Changing a nanobody against a DUF1048 protein

The target, a DUF1048 domain-containing protein from Actinomycetes: MRNPIEYIVGDLEAKKQWREYKTRVKALPSAYRTAYKGLERYATIFGPVDHSDSMMNMFGDLVDLMERAAVDGHPVRDVVGEDPTDFMESFIDAYRGNGKSFVEKERFKLADSLDRAVAEQESRSAGEGGRQ

The starting nanobody: QVQLQESGGGLVQAGGSLRLSCAASERSFDLYTVGWFRQAPGREREFLAQINELLGIIYYAESVKDRTTISRDNAKNTVYLEMNNLNADDTGIYFCAATLILTKSPRTNFQYWGQGTQVTVSS

Here is the predicted structure of the unmutated complex.
């Protein structure tokens, strides 16, 4: 039987994430907010519904993209293009399967670069030891 | 608005390698998908590779993926294209391009283009 406090904390964390997400969407400039609502509805219907974490990761990253583009002063058409369905399907495809966020992807890149550095160091040491 | 500058072109011997750079003045260049294209005289522009650092997306054209690497140096706001085992068919003008628009496939839908750098492969 799960500890009620652990269950309540987990539930509260998810609720907090959802509230923060909604606040960020509401804070988008008007044109971005209008476009975002259409994209959000599309992704709710056709997105990676088999994993709730993938869905939240995708929405978090989508609002990140829109916020940064808006801060840089880009018109929303520069981001979504002439075919917003193609834009949204391209975005959704990145989260089907493992569903990783931008942050999670950076963590994998760091781990991978360190693995390559270690392999390079080991190969170099073996070669140097074999010569003299 | 976004200005792109290619460098690293020139004459290369067959079997050699090239390393091209694409530098940008844009503050938030990591938001952009950056692509490399090339065009030989009398031929259509050919997609080679693209990278979006923020989304972690890298895509290569099948024809060159076994000898091509695209990478980004965030500290220098620069994207690189490396290609090995060059042959005469690799001669052409190489272009850097950038866009905020995401697409499922590499297309000519890039919003901003550099002026290009000539690569000539001598046989």
């Amino acid at each position: 039987m799960r500890n009620p406090i652990e269950y309540i904390v987990g539930d509260l964390e998810a609720k907090k994430q959802w509230r923060e997400y909604k606040t960020r969407v509401k804070a988008l400039p008007s044109a971005y907010r209008t476009a975002y609502k259409g994209l959000e509805r599309y992704a709710t219907i056709f997105g990676p519904v088999d994993h709730s974490d993938s869905m939240m990761n995708m929405f978090g990253d989508l609002v990140d993209l829109m916020e940064r583009a808006a801060v840089d002063g880009h018109p929303v058409r520069d981001v979504v293009g002439e075919d917003p369905t193609d834009f949204m399907e391209s975005f959704i495809d990145a989260y089907r399967g493992n569903g990783k966020s931008f942050v999670e992807k950076e963590r994998f890149k760091l781990a991978d670069s360190l693995d390559r550095a270690v392999a390079e160091q080991e190969s170099r040491s073996a070669g140097e030891g074999g010569r003299q | 608005q976004v200005q792109l500058q290619e460098s690293g072109g020139g004459l290369v011997q067959a079997g050699g390698s090239l390393r091209l750079s694409c530098a940008a003045s844009e503050r938030s260049f990591d938001l952009y998908t950056v692509g490399w294209f090339r065009q030989a005289p009398g031929r259509e522009r050919e997609f080679l590779a693209q990278i979006n650092e923020l989304l972690g997306i890298i895509y290569y054209a099948e024809s060159v993926k076994d000898r091509t690497t695209i990478s980004r140096d965030n500290a220098k706001n620069t994207v690189y294209l490396e290609m090995n085992n060059l042959n005469a068919d690799d001669t052409g003008i190489y272009f850097c391009a950038a866009t905020l628009i995401l697409t499922k496939s590499p297309r000519t839908n890039f919003q901003y283009w550099g002026q290009g750098t000539q690569v000539t492969v001598s046989s």

The site is mostly helical, with hydrophobic target residues such as Leu65, Phe87 and Phe91 and charged ones such as Arg68, Asp72 and Asp78. Numbering runs sequentially along each chain, not by an antibody scheme. All structures and binding effects here are predictions, not experimental results. Each variant changes the baseline, the best binder so far.

Problem: What do L54F in CDR2 and L102I in CDR3 do to the starting nanobody?

Solution: Predicted binding is stronger, and this variant becomes the baseline. Binder Leu54 lies against target Phe102, whereas the larger Phe54 meets Asp61, Asp64 and Leu65. Binder Ile102 keeps leucine's contact with target Phe87 and adds Ser90 and Phe91. Better hydrophobic packing may outweigh the lost salt bridge between binder Glu53 and target Lys109.

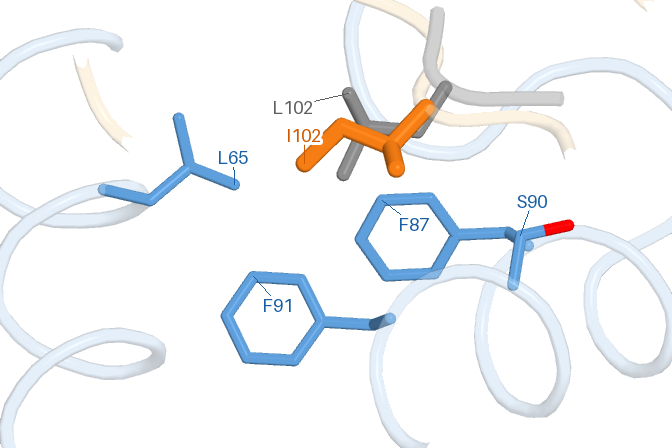
L102I, with the old side chain gray, the new one orange, and target Leu65, Phe87, Ser90 and Phe91 blue. Dashes in these pictures mark polar contacts in a single prediction; the description keeps to bonds found in a majority of the models.

Problem: How do S28W in CDR1, F54N in CDR2 and Q111R in CDR3 fare?

Solution: The variant ranks far lower, with no reliable placement on the target. In the baseline, binder Ser28 hydrogen-bonds to target Asp72, and binder Gln111 to the backbone of target Asp78. Bulky tryptophan may not fit, and polar asparagine may poorly replace the Phe54 ring, but the effects cannot be separated.

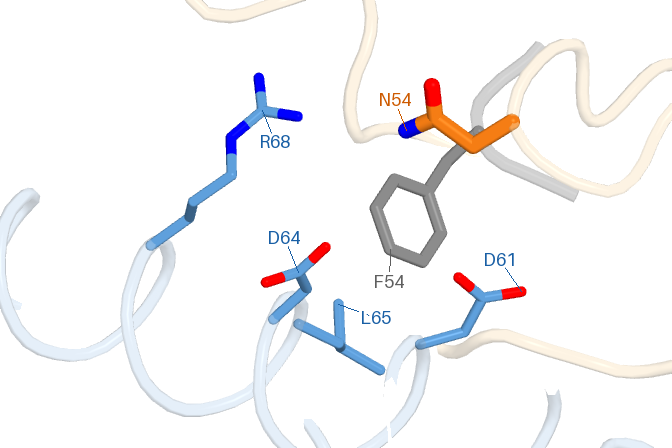
F54N laid onto the earlier pose, near target Asp61, Asp64, Leu65 and Arg68.

Problem: What follows from E26S in CDR1 and K104L in CDR3?

Solution: The pair is predicted to diminish binding. Binder Ser26 removes a negative charge near target Asp72 but finds no lasting contact. Binder Leu104 keeps lysine's backbone hydrogen bond to target Ser90 yet loses Asp93, an acid that should suit lysine better. Binder Ile102 also leaves target Ser90.

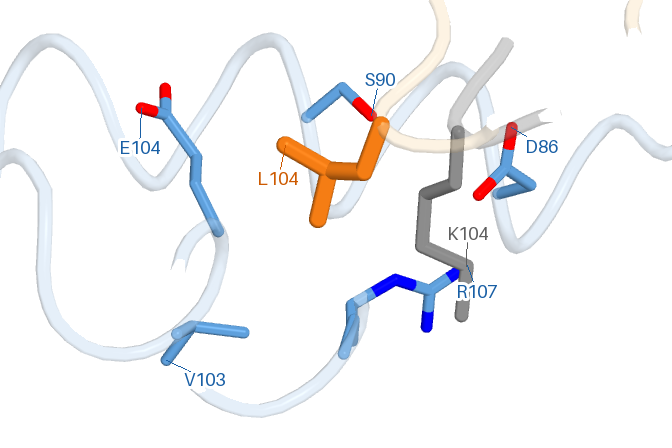
K104L, with the old binder laid onto the new pose, near target Asp86 and Ser90.

Problem: What happens with D30S in CDR1 and I102L in CDR3?

Solution: Predicted binding is much weaker, and the binding position becomes uncertain. Neutral serine cannot replace binder Asp30's salt bridge to target Arg68, and leucine may fit the target's aromatic rings less well than Ile102.

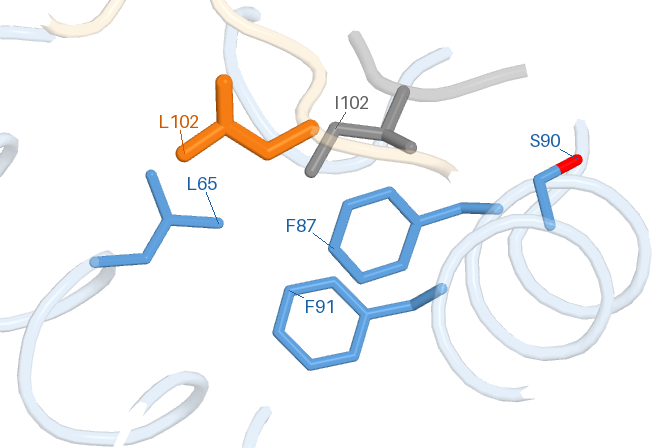
I102L laid onto the earlier pose, near target Leu65, Phe87, Ser90 and Phe91.

Problem: Where do L31Q in CDR1 and I101L in CDR3 leave the design?

Solution: It ranks far lower and has no dependable pose. In the baseline, binder Leu31 rests on target Leu65 and Arg68, and binder Ile101 on target Gly81. Polar glutamine beside Leu65 is a plausible cost, though the new shape at 101 could also matter.

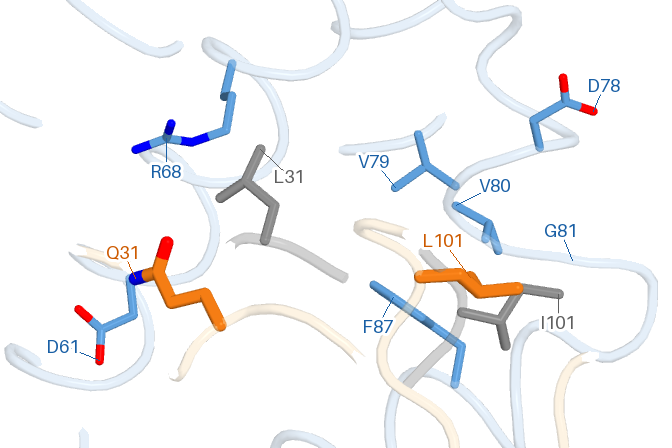
I101L and L31Q, with target Asp61, Arg68, Asp78, Gly81 and Phe87.

Problem: What is the effect of Y32F in CDR1 with Q111K in CDR3?

Solution: They are expected to enhance affinity, and both join the baseline. Lacking tyrosine's hydroxyl, binder Phe32 gives up a hydrogen bond to target His74 and only grazes it. Binder Lys111 trades glutamine's hydrogen bond for packing and a salt bridge with target Asp78, a charge match that may explain the gain. Binder Phe54 also reaches target Phe91.

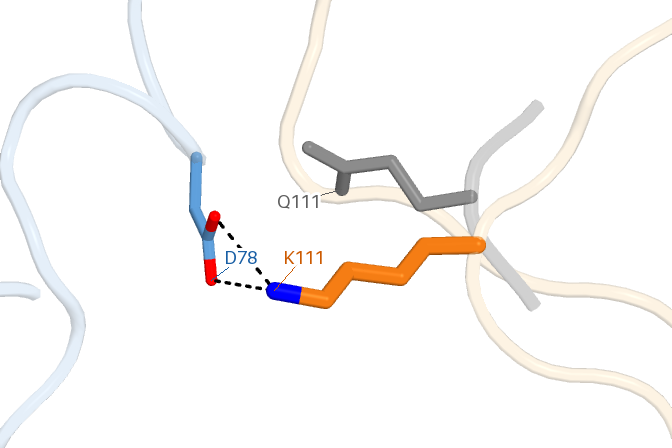
Q111K beside target Asp78.

Problem: How does the baseline respond to L31I and F32Y in CDR1 with T103G in CDR3?

Solution: Predicted binding is much weaker. Binder Ile31 keeps leucine's partners, Tyr32 regains its hydrogen bond to target His74, and position 103 stays marginal. Elsewhere, binder Glu26, Leu55 and Lys111 lose a hydrogen bond or packing with target His74, Ala94 and Asp78, respectively. The changed residues' own contacts do not explain the drop.

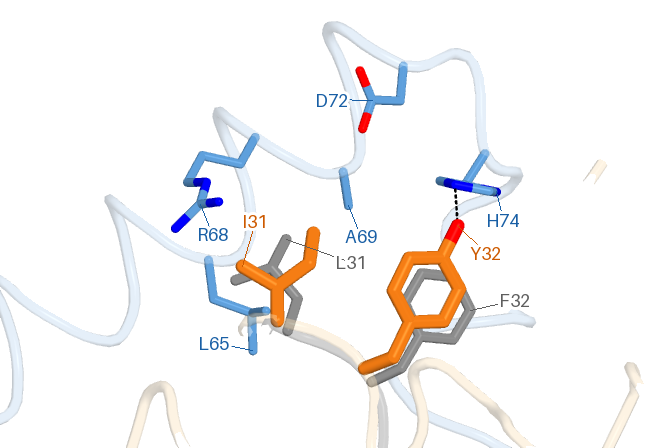
L31I and F32Y, with target Leu65, Arg68, Ala69, Asp72 and His74.

Problem: What about F29L in CDR1 and I58T in CDR2?

Solution: This variant ranks far lower. Neither position holds a steady target contact before or after, yet the pose shifts, and binder Glu26 and Ser28 lose hydrogen bonds to target His74 and Asp72. The original side chains may support the loops' shapes.

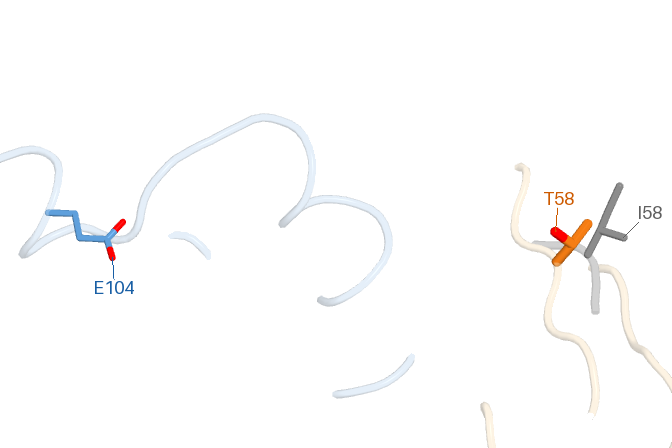
I58T, with target Glu104.

Problem: What do F54L in CDR2 and I102L in CDR3 bring?

Solution: They are predicted to diminish binding sharply. Binder residue 54 leaves target Asp61, Leu65 and Phe91 for Phe102, binder Leu102 keeps target Phe87 but loses Phe91, and binder Leu55 loses target Tyr95. This reverses the first variant and suggests that shape matters as well as hydrophobicity.

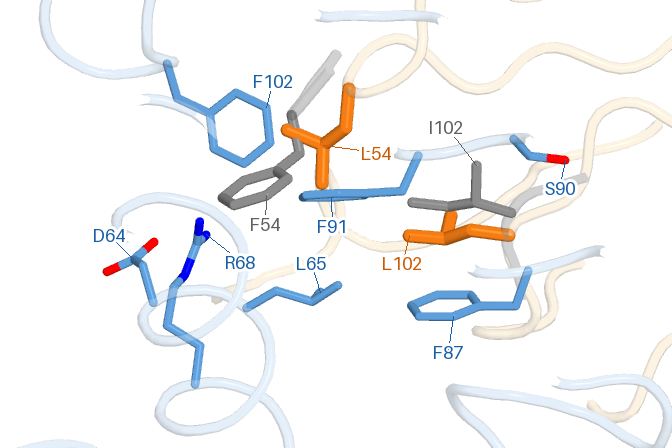
I102L and F54L, with target Leu65, Phe87, Phe91 and Phe102.

Problem: How do G56L in CDR2 and T103A and K111E in CDR3 compare?

Solution: They are expected to reduce affinity greatly. Binder Leu56 packs against target Lys105 and Phe108, where glycine makes little contact, and Ala103 stays peripheral. Binder Glu111, however, replaces the salt bridge to target Asp78 with like charges, a likely penalty.

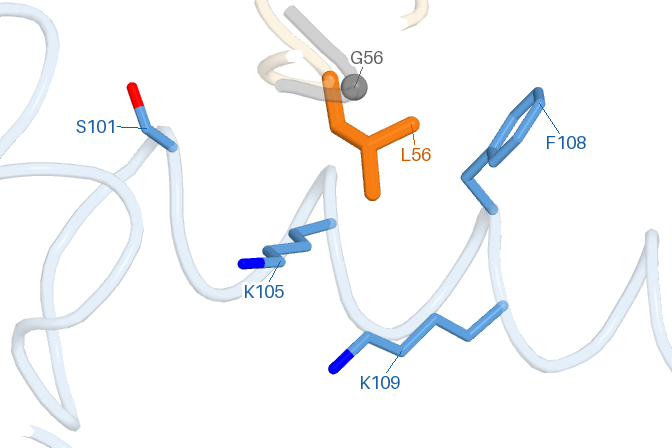
G56L, with target Ser101, Lys105, Phe108 and Lys109.

Problem: What results from F54D in CDR2 and I102L in CDR3?

Solution: The variant ranks far lower, and its placement is unresolved. Aspartate removes binder Phe54's ring from target Leu65 and Phe91 and could repel Asp61. I102L, which affects the packing against target Phe87 and Phe91, may share the cost.

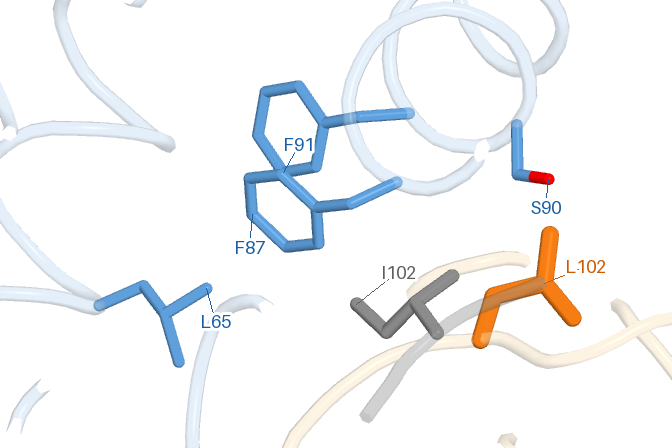
I102L, with target Leu65, Phe87, Ser90 and Phe91.

Problem: What comes of S28N in CDR1 and Y59R in CDR2?

Solution: Predicted binding is about the same, so the baseline stays. Binder Asn28 keeps serine's hydrogen bond to target Asp72 and adds one to Arg68, while position 59 has no steady partner either way. Losses elsewhere, including binder Glu26's hydrogen bond to target His74, may offset the gain.

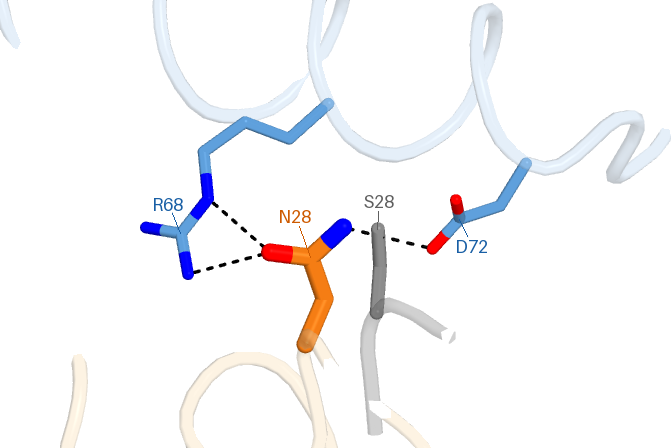
S28N, with target Arg68 and Asp72.

Problem: What do E53N in CDR2 and I101Q and T103G in CDR3 do together?

Solution: They are predicted to boost binding, and all are carried forward. Binder Gln101 still rests on target Gly81 and adds a backbone-to-backbone hydrogen bond with Asp78. Position 53 stays without a steady contact, and 103 only brushes target Asp86 and Ser90. A better-seated CDR3 is a possible explanation, though no single change can be credited.

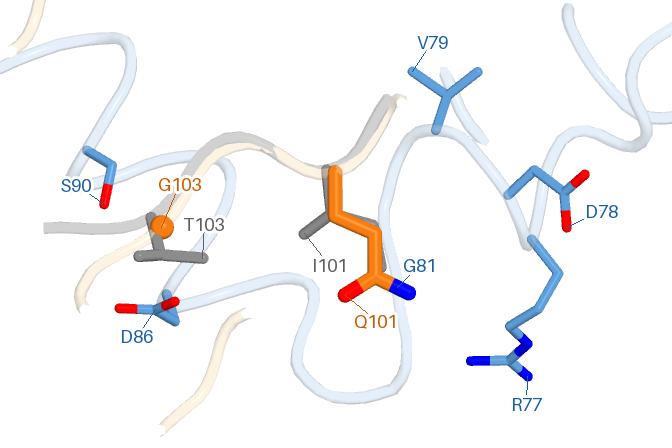
I101Q and T103G, with target Asp78, Gly81, Asp86 and Ser90.

Problem: How does F54T in CDR2 fare alongside L100Y in CDR3?

Solution: Predicted binding is much weaker, with no trustworthy pose. Threonine is probably too small to replace binder Phe54, and tyrosine may crowd the spot where binder Leu100 meets target His74, Asp78 and Val79.

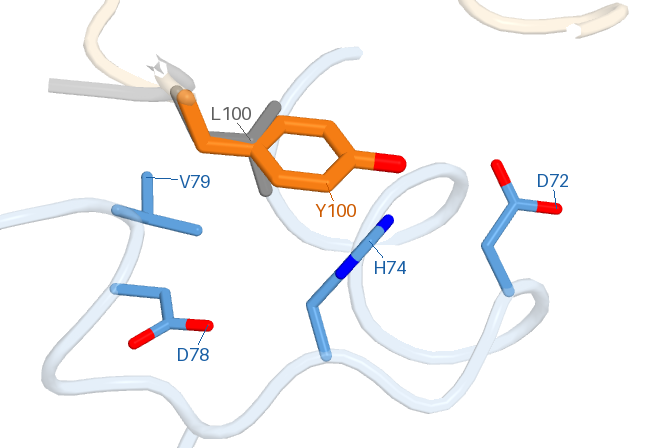
L100Y laid onto the earlier pose, near target Asp72, His74, Asp78 and Val79.

Problem: What happens with Q101V and I102F, both in CDR3?

Solution: The variant ranks lower. Binder Val101 keeps the backbone bond to target Asp78, so that bond does not require glutamine, and binder Phe102 still meets target Phe87 and Phe91. Binder Leu55 loses target Ala94, but the contacts give no clear cause.

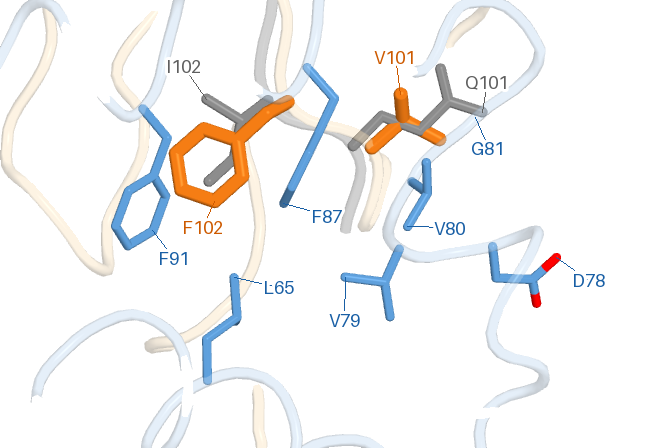
I102F and Q101V, with target Asp78, Gly81, Phe87 and Phe91.

The best design carries Y32F, E53N, L54F, I101Q, L102I, T103G and Q111K. It ranks far higher than the start, though its predicted interface is only moderately certain.

Its sequence: QVQLQESGGGLVQAGGSLRLSCAASERSFDLFTVGWFRQAPGREREFLAQINNFLGIIYYAESVKDRTTISRDNAKNTVYLEMNNLNADDTGIYFCAATLQIGKSPRTNFKYWGQGTQVTVSS

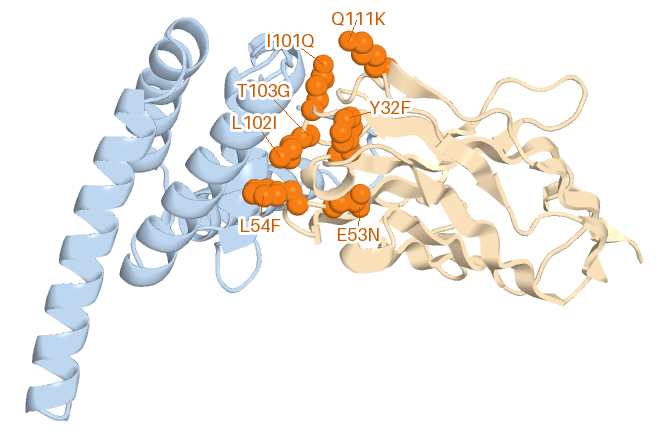
The final complex, with the target pale blue, the binder pale orange and the changed side chains as orange spheres.

The predictions favor a hydrophobic center on the binder: Phe54, Leu55 and Ile102 against target Leu65, Phe87, Phe91 and Tyr95, flanked by binder Leu31 and Leu100. Around it they favor matched charges, with binder Arg27, Asp30 and Lys111 facing target Asp72, Arg68 and Asp78. A small polar side chain suits binder position 28, and Gln101 accommodates a backbone bond to target Asp78. Because the changes come in groups, the cautions are tentative: avoid small or polar residues at binder position 54, leucine at 102, bulk at 28 or 100, an acid at 111, and changes to Phe29 and Ile58, which may shape the loops.